Interviewer: What surface of the target does the binder cover?

Designer: A largely hydrophobic helical stretch, with arginines on nearby loops. The target is a serine aminopeptidase S33 domain-containing protein from Gammaproteobacteria, and the binder is a helical miniprotein of 86 residues. Every structure and binding effect here is computed, not measured.

Interviewer: The target sequence is: MADLHSFTELPLVRGELLEIRPGRRLSVAHRPGTRHADTVVFFGHGGGGNKDQWRELWRHLGEQGYSLVAWDLLGHGDSEKPRQAAAYAWDELVADQLQIIQRYAGRRNVLVAHSFGTGLALSAALEQPRRLPGVTVAGALLLGTALQRPLGRGGLLGLPAWLLEILRPLLSRGFRQKAWHPTVDPALLAYEERLTRRNRLYVFKALLQSAQWPDASALAGLTLPTRVLAGDSDGLTPASGGEALARHLPQGSFQLLERCGHQLMLERPGEVLAAFQALLEHLEPSAG

The starting binder is: SSEEEKLFTDETLELYRRINPDFYDDFKKDFLRVKALVKAGAPLSPEDRATVAAVRFFPLYHGGEDSSEAARDLLAAVAAVLKARQ

Predicted complex (target, then binder):
Amino acid sequence: MADLHSFTELPLVRGELLEIRPGRRLSVAHRPGTRHADTVVFFGHGGGGNKDQWRELWRHLGEQGYSLVAWDLLGHGDSEKPRQAAAYAWDELVADQLQIIQRYAGRRNVLVAHSFGTGLALSAALEQPRRLPGVTVAGALLLGTALQRPLGRGGLLGLPAWLLEILRPLLSRGFRQKAWHPTVDPALLAYEERLTRRNRLYVFKALLQSAQWPDASALAGLTLPTRVLAGDSDGLTPASGGEALARHLPQGSFQLLERCGHQLMLERPGEVLAAFQALLEHLEPSAG
Amino acid sequence: SSEEEKLFTDETLELYRRINPDFYDDFKKDFLRVKALVKAGAPLSPEDRATVAAVRFFPLYHGGEDSSEAARDLLAAVAAVLKARQ
Repeated sequence: MADLHSFTELPLVRGELLEIRPGRRLSVAHRPGTRHADTVVFFGHGGGGNKDQWRELWRHLGEQGYSLVAWDLLGHGDSEKPRQAAAYAWDELVADQLQIIQRYAGRRNVLVAHSFGTGLALSAALEQPRRLPGVTVAGALLLGTALQRPLGRGGLLGLPAWLLEILRPLLSRGFRQKAWHPTVDPALLAYEERLTRRNRLYVFKALLQSAQWPDASALAGLTLPTRVLAGDSDGLTPASGGEALARHLPQGSFQLLERCGHQLMLERPGEVLAAFQALLEHLEPSAG
Repeated sequence: SSEEEKLFTDETLELYRRINPDFYDDFKKDFLRVKALVKAGAPLSPEDRATVAAVRFFPLYHGGEDSSEAARDLLAAVAAVLKARQ
């Protein structure tokens, strides 16, 4: 079996391009479960990411028999990448996630999300009772989140898109320093930087401009068990923000991962898997 | 200047179209506008200066040539745009 840490083949989580809503063509990966097939895990990556970033959790949870779903957000990975900022409106991204949930839902559905994707997952969970009344979202695992929506830096994203695309190769070093723990495996870093080098800044601009995190009142009404993880060296979403978000959730819990940057599922996959299992154990005993 | 005007070539326009087709029309609009300002010897805004720097950098970088000086100049021009907008 290939070593996932070898970093020699891309991508490891492979999807199919599907028109999940009119005009919304997304790459979606689905691994039907076996032993635990009626529990479906939905993986939502963050801004500038892709579904392959879930490869460690995908392999382990798939081997344990869970049903798994991951998709590339519009503008990311193998999904279509329209240039119009309106395509990236918050409501459109949330509707994409709700449609994917509706299509693949089992008896019990768990959301696992990273970074920008955590805002989308929270919004989808809040909308689910009204929009998908026959679906049960039983719990959530949130990696590298914040209490408030992410904001752009210093007006850079106000530059014209044509110029941002010229600048793209010049801006990667600062992102690396804020996103990764200094001791990250150089081979992992190189692998991820090759994938993210293809990211387009106009998409990132549109995402940040459209973001609409749930406010404190909405979070207080979100009663599903939710486990929040943060890296102690995360320069993009500092741990204090995730800790604050967890305190606003009625069944929120918070865990700090040591020697970990922003890319938690890549830097500390074992600890993320353990936190997922702890979440599941809470859900399974509370069958009422 | 005459040296700056020479940076605005059809080869650069075609290169941009090939690499970033979705934004080609927007690029071309600013490219031609700034080319005319440079030809006329008109004053250039910080945004116009960033356009000149980008037009210089882009073909060097994608042509595999030494683009390090042009990159520094482009980043400095962008910094000036951001400062002017404060």

Each trial is compared with the best design so far, the reference. What does Asp22Met + Phe23Val do?

Designer: In a binder loop, Asp22 hydrogen-bonds through its backbone to the target's Arg83, while Phe23 touches Arg83, Ala161, Trp162, Glu165 and Tyr202. The pair ranks higher and becomes the reference. Met22 lies against Arg83 and Tyr202, and Val23 keeps Trp162 and Tyr202, though the binder's Asp26 loses its salt bridge to Arg83. A compact side chain may suit position 23, but either mutation could be responsible.

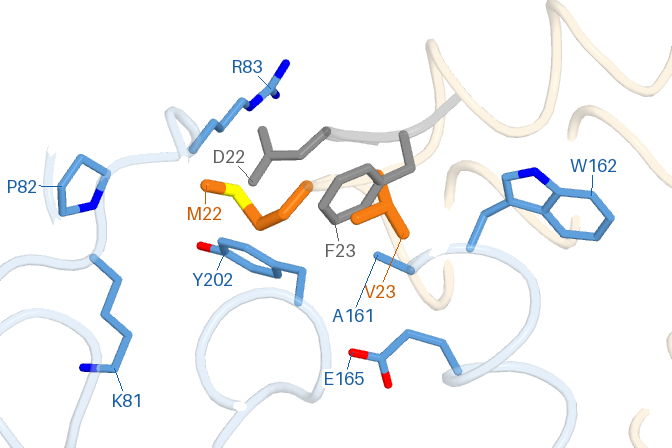
Asp22Met + Phe23Val near the target's Arg83, Trp162 and Tyr202, with old side chains gray, new ones orange and target residues blue. Only one of the repeated predictions is pictured each time, with dashes for its possible hydrogen bonds; the text counts only contacts that most of the models share.

Interviewer: What about Thr51Ser + Leu75Phe?

Designer: Thr51, in binder helix 4, touches the target's Trp162, and Leu75, in helix 5, touches its Leu170. Predicted affinity is about the same, so the reference stays. Ser51 hardly reaches Trp162, and Phe75 still meets Leu170. Both positions seem tolerant, unless a gain hides a loss.

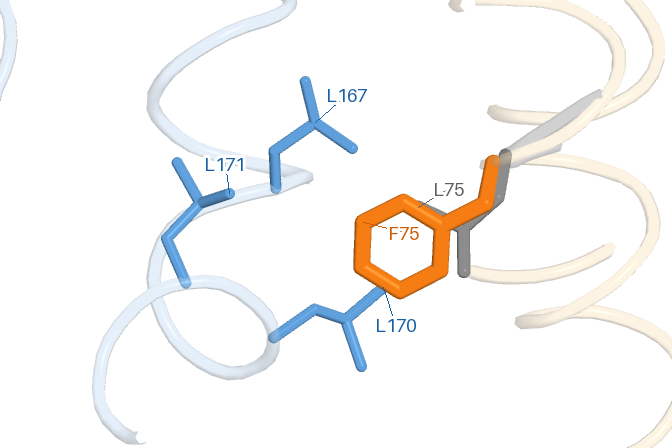
Leu75Phe beside the target's Leu167, Leu170 and Leu171.

Interviewer: And Asp26Val + Phe27Met, in helix 3?

Designer: Asp26 only grazes the target's Trp162, while Phe27 rests against it. The modelled interaction gets much weaker, and the pair is dropped. Both new residues touch Trp162, and Met27 also reaches Ile166, so contacts alone don't explain the fall. Losing either the rigid ring or the charge could matter.

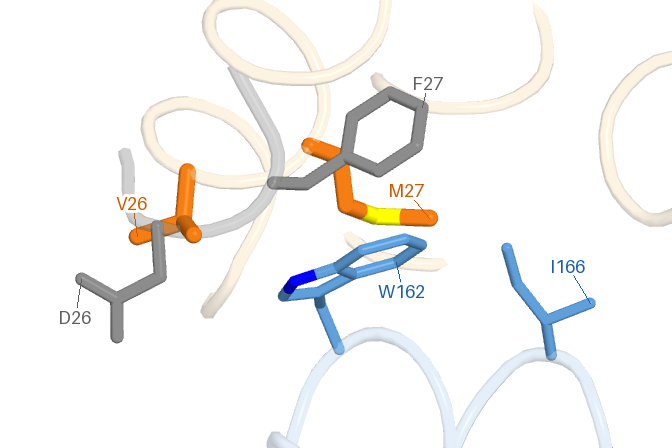
Asp26Val + Phe27Met with the target's Trp162 and Ile166.

Interviewer: What happens with Val23Ser alone?

Designer: Val23 sits against the target's Trp162 and Tyr202. The mutation is predicted to weaken binding, so valine stays. Serine keeps Trp162 but loses Tyr202, probably because a small polar side chain covers these aromatic rings poorly.

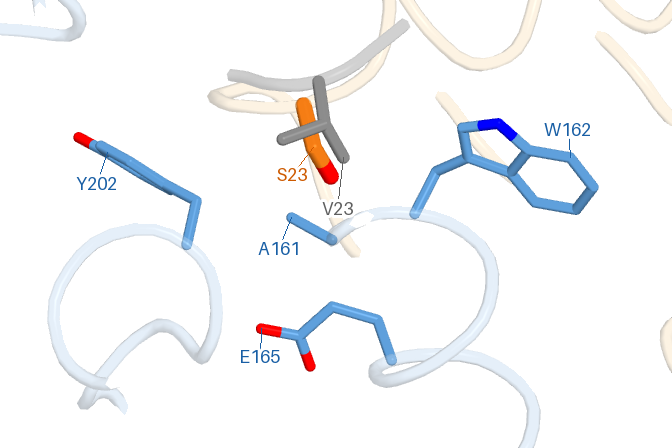
Val23Ser near the target's Trp162 and Tyr202.

Interviewer: How does Ala71Arg fare?

Designer: Ala71, in helix 5, touches the target's Leu170. The ranking hardly moves, and the reference is unchanged. Arginine keeps that contact, presumably through its hydrocarbon stem, without finding a charged partner on the target. Elsewhere, the binder's Asp26 regains its salt bridge to Arg83, to no evident benefit.

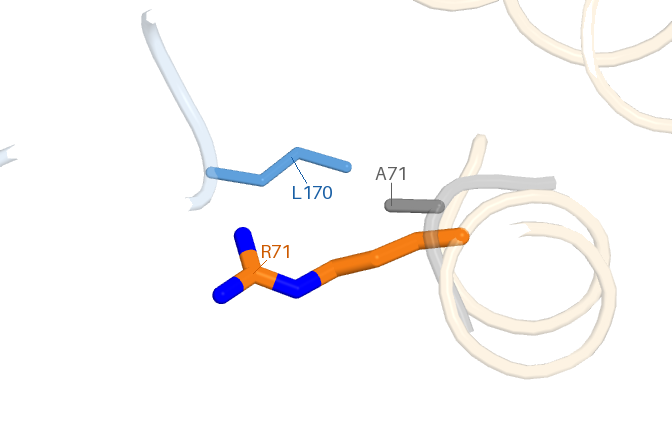
Ala71Arg next to the target's Leu170.

Interviewer: And Tyr61Pro + Leu75Ile?

Designer: Tyr61, in helix 4, leans on the target's Pro169, and Leu75 on its Leu170. The modelled interaction holds about level, and neither mutation is kept. Pro61 has no stable contact with the target, while Ile75 still meets Leu170. That suggests the Pro169 contact contributes little.

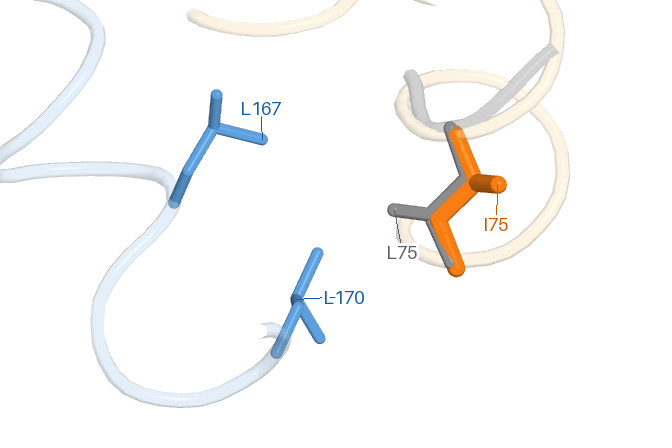
Leu75Ile beside the target's Leu167 and Leu170.

Interviewer: What does Phe27Leu + Thr51Ser do?

Designer: Both original residues touch the target's Trp162. Predicted affinity falls sharply, and the reference stands. Leu27 contacts Trp162 and Ile166, and Ser51 only brushes Trp162. The binder's Tyr16 loses both its contact with that tryptophan and its hydrogen bond to the tryptophan's backbone. Since Thr51Ser was tolerated in another pair, suspicion falls on position 27, whose ring may help hold Tyr16 in place.

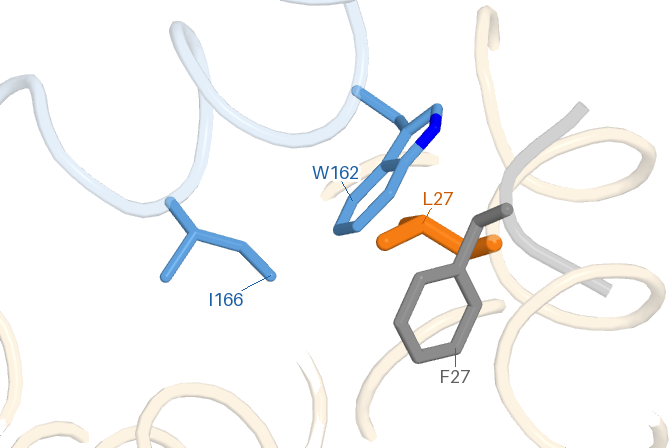
Phe27Leu with the target's Trp162 and Ile166.

Interviewer: What about Val23Ile?

Designer: Valine, again, touches the target's Trp162 and Tyr202. This mutation is predicted to strengthen binding and gives the new reference. Ile23 keeps both rings and also reaches Glu165, while the backbone of the binder's Met22 hydrogen-bonds to Arg83. The extra carbon probably fills the space more completely while preserving valine's branched shape.

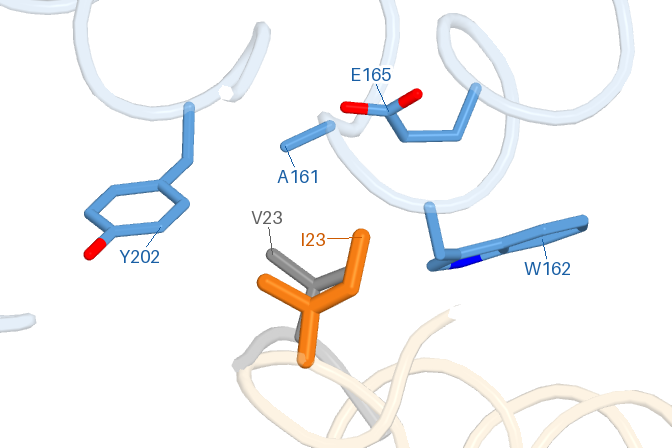
Val23Ile among the target's Trp162, Glu165 and Tyr202.

Interviewer: And Asp30Thr + Phe58Trp?

Designer: Asp30, in helix 3, touches and hydrogen-bonds to the target's Trp162. Phe58, in helix 4, rests on its Ile166. The design ranks about the same and is set aside. Thr30 keeps the contact without the hydrogen bond, and Trp58 stays on Ile166. The bond appears dispensable, although the larger ring could be compensating.

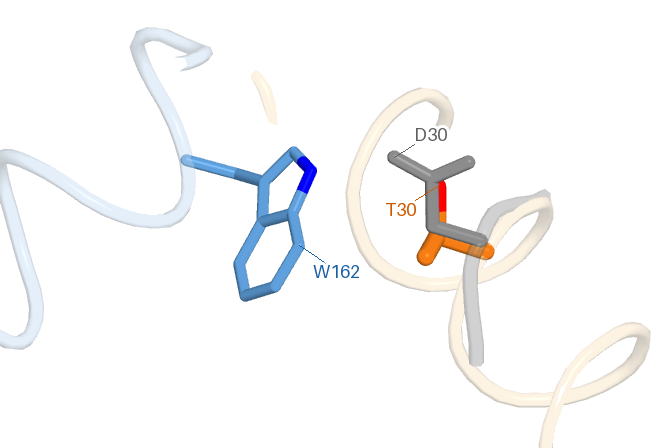
Asp30Thr beside the target's Trp162.

Interviewer: How does Met22Asp + Phe57Tyr turn out?

Designer: Met22 touches the target's Arg83 and Tyr202, with that backbone bond to Arg83. Phe57, in helix 4, covers Ile166 and Leu170. Predicted affinity rises, and both mutations carry forward. Asp22 keeps the backbone bond and forms a salt bridge with Arg200, which it lacked in the starting design, while Tyr57 retains phenylalanine's contacts. The charge pairing is a plausible cause, but no trial separates it from the added hydroxyl.

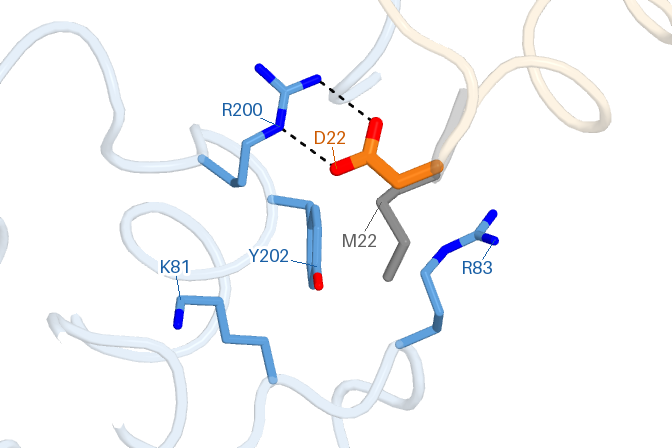
Met22Asp near the target's Arg83, Arg200 and Tyr202.

Interviewer: What about Ile23Trp + Ala54Leu?

Designer: Ile23 meets the target's Trp162, Glu165 and Tyr202, and Ala54, in helix 4, meets Trp162 and Ile166. The pair ranks far lower and is discarded. Trp23 trades Glu165 for Ala161, and Leu54 keeps alanine's partners. Meanwhile, the binder loses Asp22's salt bridge, Asp30's hydrogen bond and Thr51's contact with Trp162. Crowding around that tryptophan seems likely, from either enlargement or both.

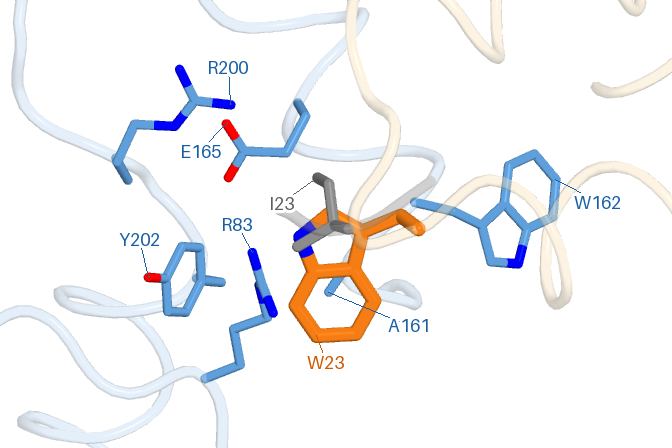
Ile23Trp with the target's Ala161, Trp162, Glu165 and Tyr202.

Interviewer: And Phe27Ala + Phe58Glu?

Designer: Phe27 lies against the target's Trp162, and Phe58 against its Ile166. The modelled interaction gets weaker, so both phenylalanines stay. The replacements touch the same partners, but Tyr16 again loses its hold on Trp162. That fits a supporting role for the ring at 27, though placing a charge against hydrophobic Ile166 may also be costly.

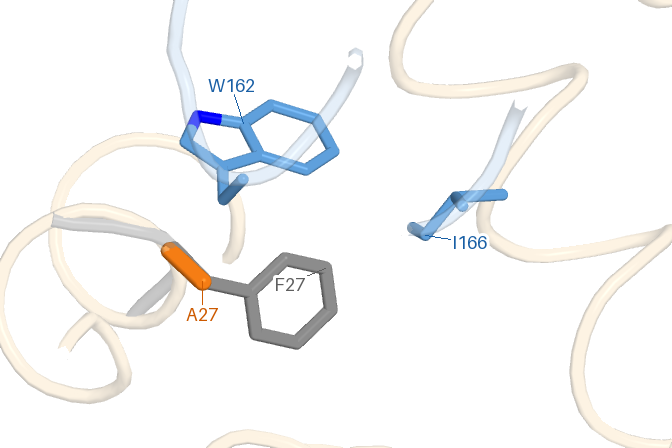
Phe27Ala near the target's Trp162 and Ile166.

Interviewer: What does Ile23Thr do on its own?

Designer: Isoleucine spans the target's Trp162, Glu165 and Tyr202. Predicted affinity falls, and Ile23 remains. Thr23 touches Ala161 and Trp162 but loses the other partners, and the binder's Asn20 loses its hydrogen bond to Arg200. Threonine is branched too, so branching alone seems insufficient without enough nonpolar surface.

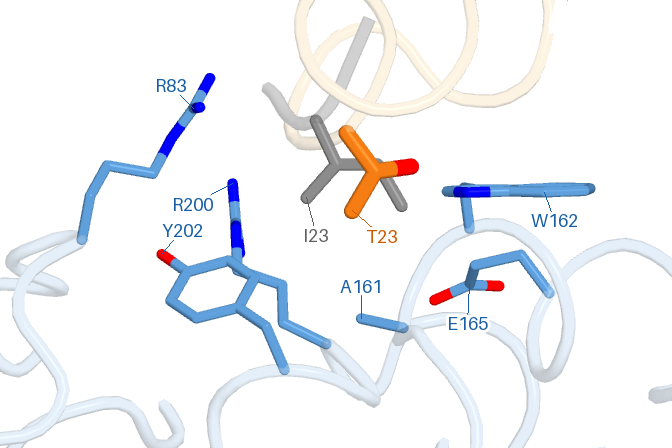
Ile23Thr near the target's Ala161, Trp162, Glu165 and Tyr202.

Interviewer: And Tyr16Ile + Ile23Asn?

Designer: Tyr16, in helix 2, touches the target's Trp162 and Ile166 and hydrogen-bonds to the Trp162 backbone. Ile23 has the contacts just described. This design ranks lower and is not kept. Ile16 retains only Ile166. Asn23 touches Ala161 and Trp162 and hydrogen-bonds to Arg83, but gives up Glu165 and Tyr202, and Asn20 loses its bond to Arg200. The new hydrogen bond apparently cannot offset these losses, and either mutation could contribute.

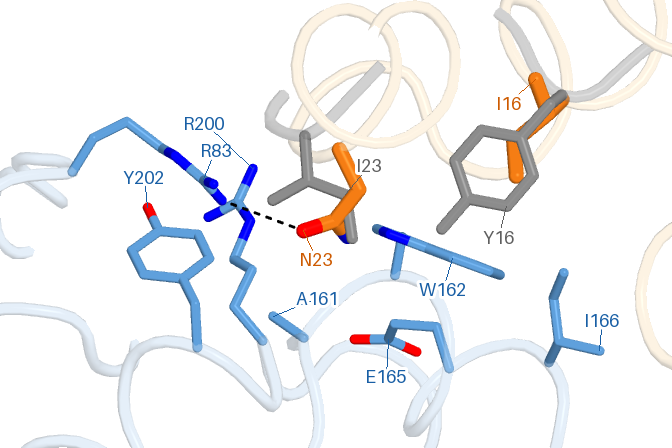
Tyr16Ile + Ile23Asn around the target's Arg83, Trp162, Ile166 and Tyr202.

Interviewer: Which design comes out best overall?

Designer: The reference made by Met22Asp + Phe57Tyr. With position 22 back to aspartate, it differs from the start only by Phe23Ile + Phe57Tyr. It ranks far higher than the start, and its interface is predicted with confidence.

Its sequence is: SSEEEKLFTDETLELYRRINPDIYDDFKKDFLRVKALVKAGAPLSPEDRATVAAVRYFPLYHGGEDSSEAARDLLAAVAAVLKARQ

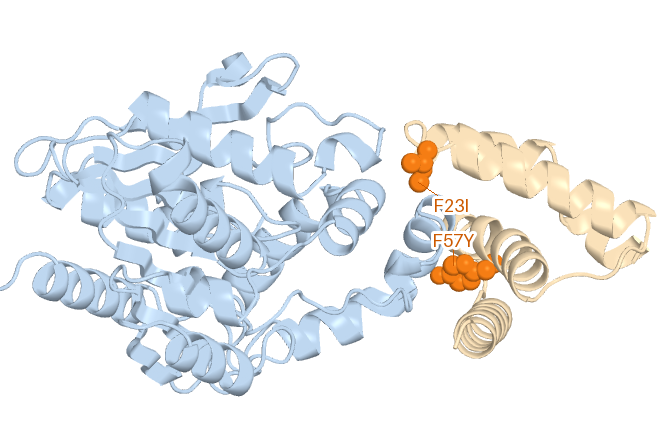
The final complex, with the target pale blue, the binder pale orange and side chains that differ from the start as orange spheres.

Interviewer: So what does this target want from a binder?

Designer: The predictions favor a close hydrophobic fit around the target's Trp162 and Ile166. The clearest evidence is at binder position 23, where isoleucine ranks above valine and threonine, and valine above serine. They also favor keeping Phe27 and Tyr16, with its hydrogen bond to the Trp162 backbone, though these were changed only in pairs. The best design also has Asn20 and Asp22 facing the target's Arg200, a small Ala54, and aromatic rings at 57 and 58 over Ile166.

Binder positions 30, 51, 61, 71 and 75 appear more forgiving. The predictions argue against small polar residues at 23, removing the ring at 27, and adding bulk at 23 and 54 together.